# Editing a minibinder against a HepT-like protein

The target is a HepT-like domain-containing protein from a Spirochaetaceae bacterium.

Target sequence: MSDSDRLRLLRAQLEDDYQFIDESARRHTDTVVRARHAQDDEMATTAVAYLVHNVYTAFEGYFLRVAKHFENSLDDAAWHKELIDRMKIAIPGIRPALITPDLVEPLDELRRFRHLFRNMYKSRLRKDRVNEVSEIASQVVQEFEQCHKTFADWIDTLLAAEDTEG

Starting binder: HPKIEEIRKRIEKLDKAVKESQESDDLDIFKALQKEKISLVVEIYELAEELKREGAGEEILKEVKEKLKWVLENDSQPPF

Every structure and outcome here is a prediction; nothing comes from measurement.

## Variant 1

Problem: Is it worth giving the binder asparagine in place of Leu27 and lysine in place of Leu68?

Solution: Probably not; binding is predicted to fall sharply, so the starting design stays the current lead. Leu27, in binder helix 2, rests against target Leu64 and Arg65, whereas asparagine only grazes target Asp17 and Arg65. In helix 3, the new lysine still meets target Met43. Losing hydrophobic leucine at either site could explain the fall.

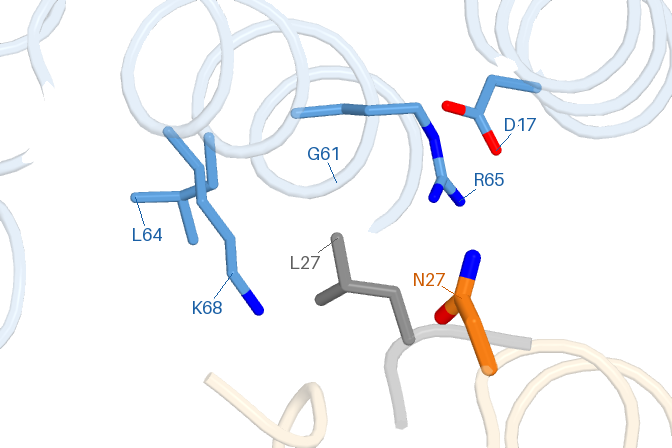
Asparagine (orange) in place of binder Leu27 (gray), with target residues including Leu64 and Arg65 in blue. Dashes in these pictures mark polar contacts in a single prediction; the description keeps to bonds found in a majority of the models.

## Variant 2

Problem: Are arginine in place of Lys35 and aspartate in place of Gln77 tolerated without loss of affinity?

Solution: Yes, predicted affinity even improves, and this becomes the current lead. Arg35, in helix 2, keeps lysine's contact with target Phe20 and adds salt bridges to target Asp16 and Glu23. In the binder's tail, Gln77 merely brushed target Arg118. Aspartate pairs with target Arg114 and Arg118 and hydrogen-bonds to target His80, though it also nears the target's negative Glu60. Either edit may help by matching charges.

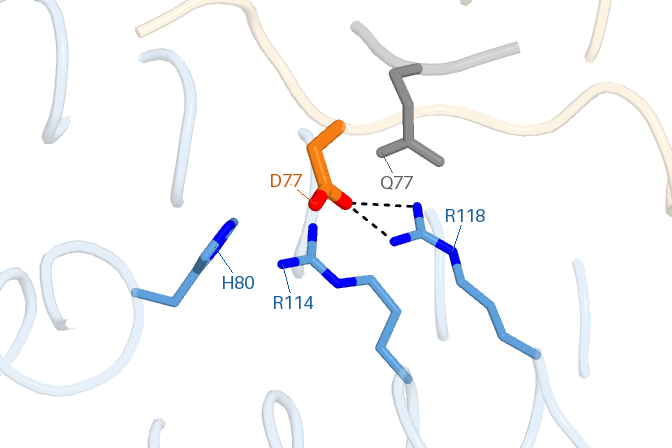
Aspartate in place of Gln77 near target His80, Arg114 and Arg118, with the old binder overlaid on the new pose.

## Variant 3

Problem: Do isoleucine in place of Val42 and glutamine in place of Lys65 affect how the binder binds?

Solution: They don't appear to in the model, and the current lead stays. Isoleucine matches valine's hydrophobic contacts with target Arg27 and Leu51. Glutamine, in helix 3, still touches target Met43 but gives up the salt bridge to target Asp40, which may therefore be dispensable.

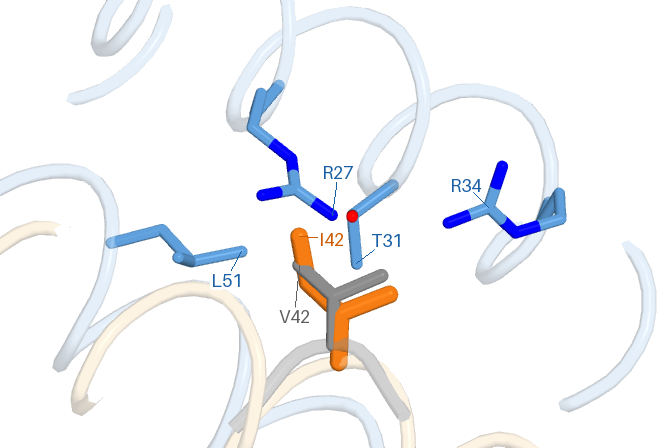
Isoleucine in place of Val42, with target Arg27 and Leu51.

## Variant 4

Problem: Are arginine in place of Gln34 and phenylalanine in place of Val41 bad news for binding?

Solution: No, the predicted effect is neutral, and neither is kept. Arginine preserves glutamine's contact with target Phe20 and hydrogen bond to target Asn54, while approaching the like-charged target Arg118. Phenylalanine holds target Ala47 and Tyr50 but loses Leu51. Both helix 2 positions seem to have room for larger side chains.

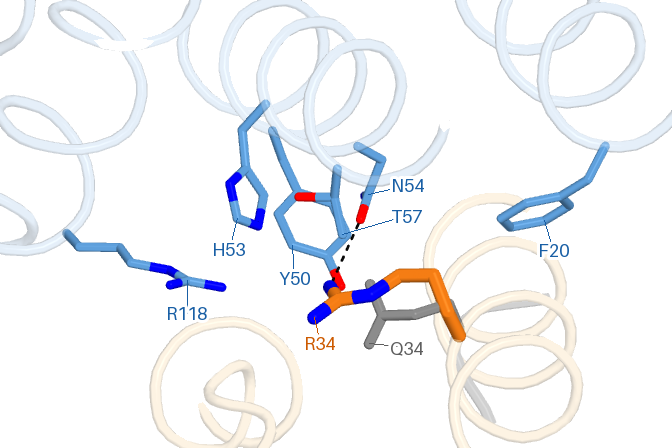
Arginine in place of Gln34, with target Phe20, Asn54 and Arg118.

## Variant 5

Problem: Would aspartate in place of Glu46 and glutamine in place of Pro78 be worthwhile?

Solution: Probably not; binding is expected to fall, so both are dropped. The shorter aspartate keeps the salt bridge to target Arg34 but no longer lies against it. In the tail, glutamine trades proline's contacts with target Thr57, Glu60, Gly61 and Leu64 for a hydrogen bond to target Arg118. Either loss could contribute.

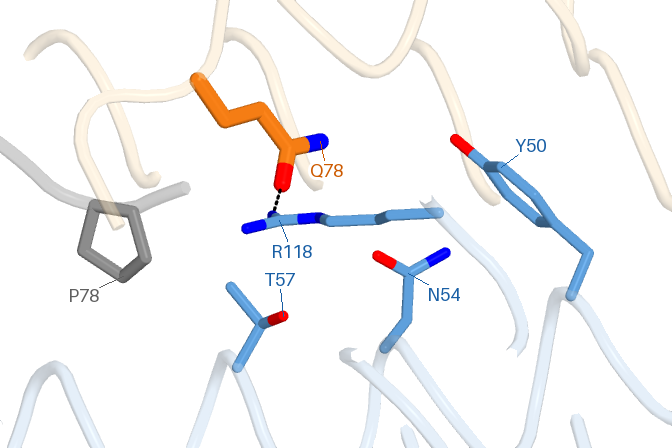
Glutamine in place of Pro78 near target Thr57 and Arg118, with the old binder overlaid on the new pose.

## Variant 6

Problem: Can the binder take tryptophan in place of Lys37 and glutamate in place of Val71 without losing affinity?

Solution: No, much predicted affinity is lost, and the current lead stands. Both original residues only skim target Tyr50. Tryptophan does no more, and glutamate makes no lasting contact. These small changes do not explain so large a drop.

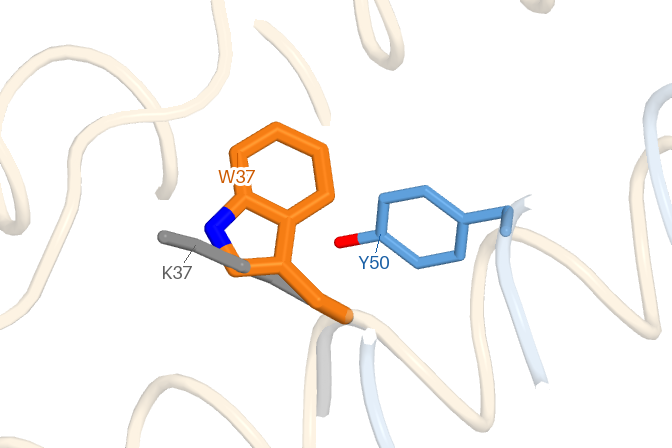
Tryptophan in place of Lys37, with target Tyr50.

## Variant 7

Problem: Does binding change with phenylalanine in place of Gln34 and tryptophan in place of Glu73?

Solution: It seems to: predicted binding weakens greatly, so neither is kept. Phenylalanine touches target Phe20 and Thr57 but cannot make the hydrogen bond to target Asn54 that glutamine and arginine share. Tryptophan reaches target Tyr121, where Glu73 had no stable partner, while binder Asp75 loses target His53. The added aromatic contacts may not repay the lost polar ones.

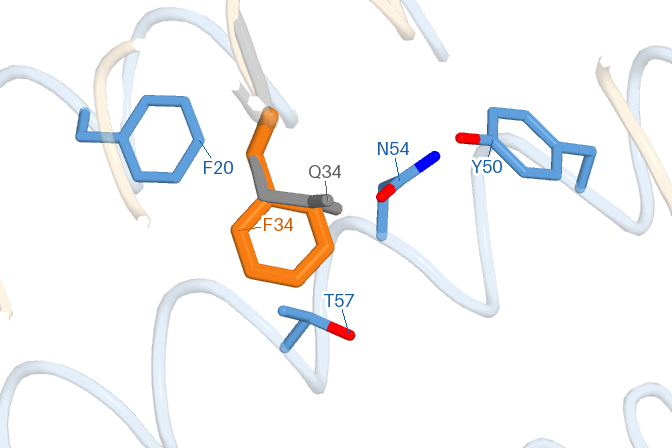
Phenylalanine in place of Gln34, with target Phe20, Asn54 and Thr57.

## Variant 8

Problem: Are threonine in place of Phe30 and isoleucine in place of Val71 bad news?

Solution: Yes, modelled binding suffers, and both are discarded. Phe30, in helix 2, leans on target Thr57, which the smaller threonine does not reach. Isoleucine sits more firmly on target Tyr50 than valine does. The missing ring is a plausible cause, although both variants that replace Val71 fare poorly.

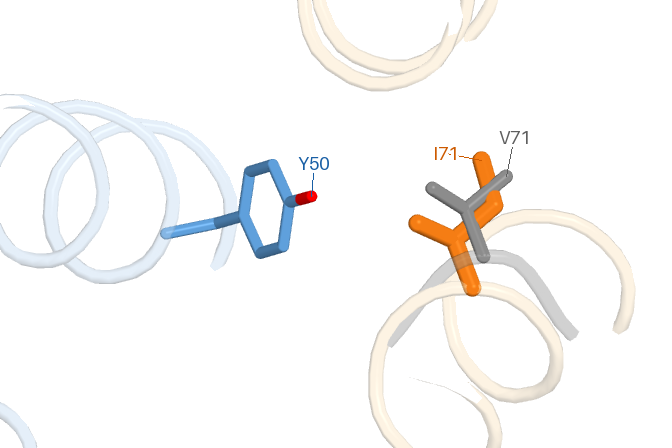
Isoleucine in place of Val71, with target Tyr50.

## Variant 9

Problem: Is it worth trying leucine in place of Lys31 and glutamate in place of Ala48?

Solution: Probably not; weaker binding is predicted, and the current lead stays. Leucine retains target Phe20 but forfeits lysine's salt bridges to target Asp16 and Asp17. Glutamate loses alanine's contact with target Met43 and puts negative charge beside target Asp40. Both edits appear ill suited to their acidic neighbours.

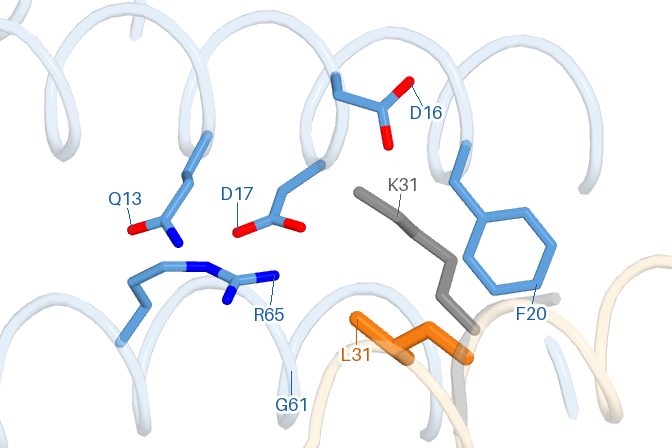
Leucine in place of Lys31, with target Asp16, Asp17 and Phe20.

## Variant 10

Problem: Are asparagine in place of Tyr45 and serine in place of Arg53 tolerated?

Solution: Yes, with predicted affinity about unchanged, though neither is adopted. Tyr45 spans target Thr31, Met43, Ala44 and Ala47, while asparagine reaches only Ala47. Serine loosens arginine's contact with target Gln39. The contacts leave it unclear why these losses in helix 2 cost so little.

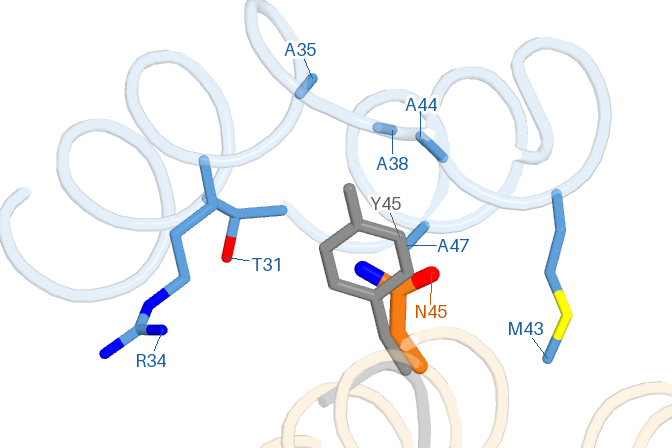
Asparagine in place of Tyr45, with target Thr31, Met43, Ala44 and Ala47.

## Variant 11

Problem: Do valine in place of Leu27 and phenylalanine in place of Lys52 affect binding?

Solution: They seem to: computed binding is far weaker, and both are dropped. Valine retains target Arg65 but, like asparagine earlier, misses target Leu64. Phenylalanine stays on target Gln39 but lacks lysine's salt bridge to target Asp40. Leucine's reach may matter, though neither of its replacements is tested alone.

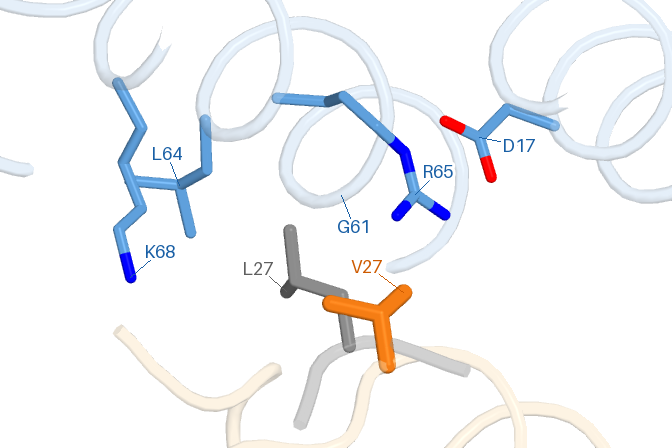
Valine in place of Leu27, with target Leu64 and Arg65.

## Variant 12

Problem: Are glutamate in place of Ile38 and aspartate in place of Glu49 bad news for binding?

Solution: Yes, binding is predicted to suffer, so the current lead holds. Glu38, midway along helix 2, loses isoleucine's contact with target Phe20 but gains a salt bridge to target Arg27 and hydrogen bonds to target Ser24 and Asn54. Asp49 preserves the backbone hydrogen bonds to target Gln39 and Asp40. Stripping water from a charge at position 38 may cost more than its new bonds return.

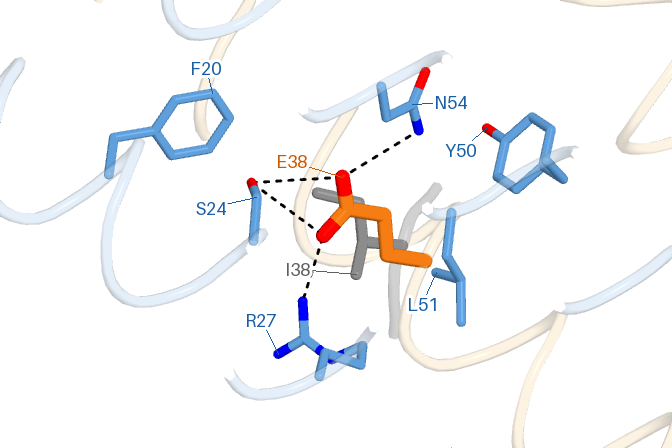
Glutamate in place of Ile38, with target Phe20, Ser24, Arg27 and Asn54.

## Variant 13

Problem: Would glutamate in place of Val42 and isoleucine in place of Pro78 pay off?

Solution: Probably not; predicted binding falls, and neither is kept. Glutamate forms a salt bridge with target Arg27 but abandons target Leu51, which valine and isoleucine both cover. Ile78 keeps target Glu60 and Leu64 and adds Trp79, but loses Thr57 and Gly61. Position 42 may prefer a hydrophobic side chain.

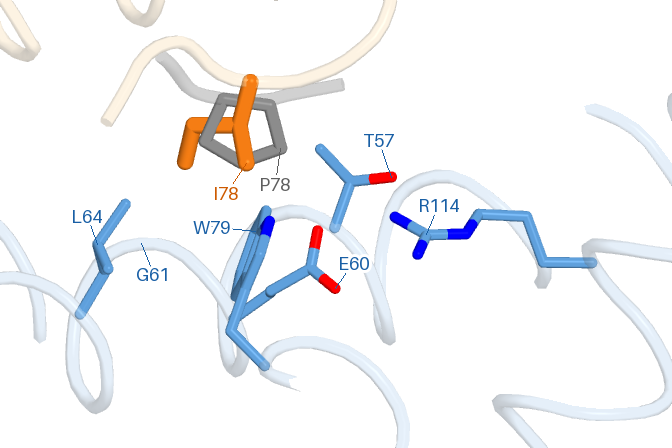
Isoleucine in place of Pro78, with target Glu60, Leu64 and Trp79.

## Variant 14

Problem: Are threonine in place of Asp25 and alanine in place of Pro78 tolerated?

Solution: Yes, expected affinity barely moves, and the current lead stays. Loop residue Asp25 only brushes target Lys68, and neither new residue holds a contact. Proline's packing thus seems dispensable. The earlier falls with glutamine or isoleucine at 78 may reflect their bulk or their partner edits.

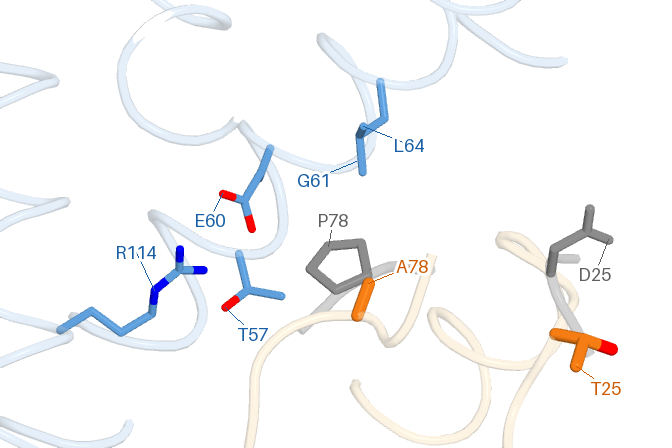
Alanine in place of Pro78 and threonine in place of Asp25, with target Thr57, Glu60, Gly61 and Leu64.

## Variant 15

Problem: Does binding respond to glutamine in place of Arg35 and arginine in place of Leu72?

Solution: It seems to: modelled binding weakens, and both are dropped. Neutral glutamine keeps target Phe20 but loses the salt bridges to target Asp16 and Glu23. Arg72, in helix 3, still touches target Phe117 and hydrogen-bonds to the target backbone there and at Met120, but gives up leucine's hold on target Tyr50. Either loss could be responsible.

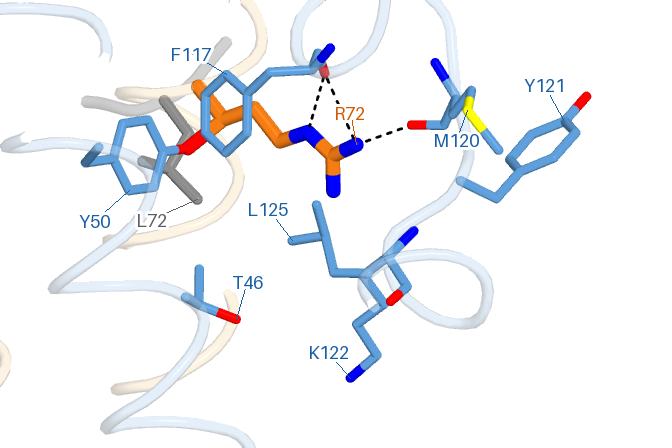
Arginine in place of Leu72, with target Tyr50, Phe117 and Met120.

## Variant 16

Problem: Are asparagine in place of Ala48 and glutamine in place of Phe80 bad news?

Solution: No, good news: predicted binding rises, and this becomes the current lead. Asparagine keeps target Met43 and hydrogen-bonds to target Asp40, without the like charge that glutamate brought. The binder's last residue shifts from target Leu74, Asp76 and Trp79 to target Leu64, with a backbone hydrogen bond to target Lys68. Either edit could supply the gain.

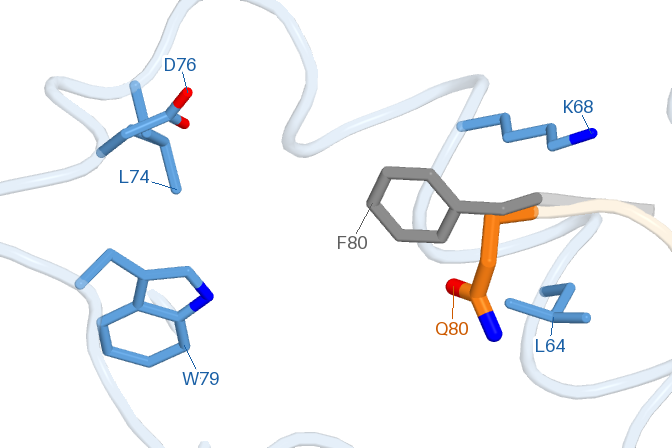
Glutamine in place of Phe80, with target Leu64, Lys68, Leu74, Asp76 and Trp79.

## What the predictions favor

The best design is variant 16, carrying Arg35, Asn48, Asp77 and Gln80. It is predicted to bind far better than the start, with a confidently modelled interface.

Final binder: HPKIEEIRKRIEKLDKAVKESQESDDLDIFKALQREKISLVVEIYELNEELKREGAGEEILKEVKEKLKWVLENDSDPPQ

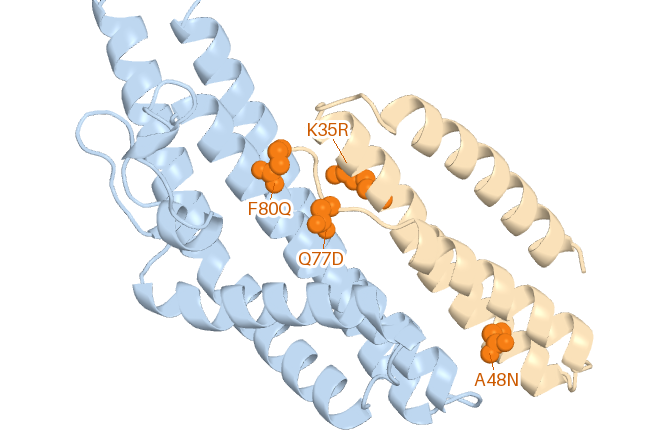
The final complex, with the target pale blue, the binder pale orange and the changed side chains as orange spheres.

Because the edits come in pairs, preferences at single positions are inferences. Binder helix 2 carries much of the interface. The predictions favor hydrophobic side chains there: Leu27 against target Leu64, Phe30 against target Thr57, Ile38 against target Phe20, and valine or isoleucine at 42 against target Leu51. In helix 3, they favor Leu72 against target Tyr50 and Phe117.

They also favor matched charges, with binder Lys31 and Arg35 facing target Asp16, Asp17 and Glu23, and binder Asp77 facing target Arg114 and Arg118. Hydrogen bonding appears useful from binder position 34 to target Asn54, and from a neutral residue at 48 to target Asp40. Glutamine suits the binder's end, while binder Tyr45, Lys65 and Pro78 seem less essential than their contacts suggest.

The predictions discourage acids at binder positions 38, 42, 48 and 71, smaller side chains at 27 and 30, and trading polar partners for aromatic bulk at 34 and 52.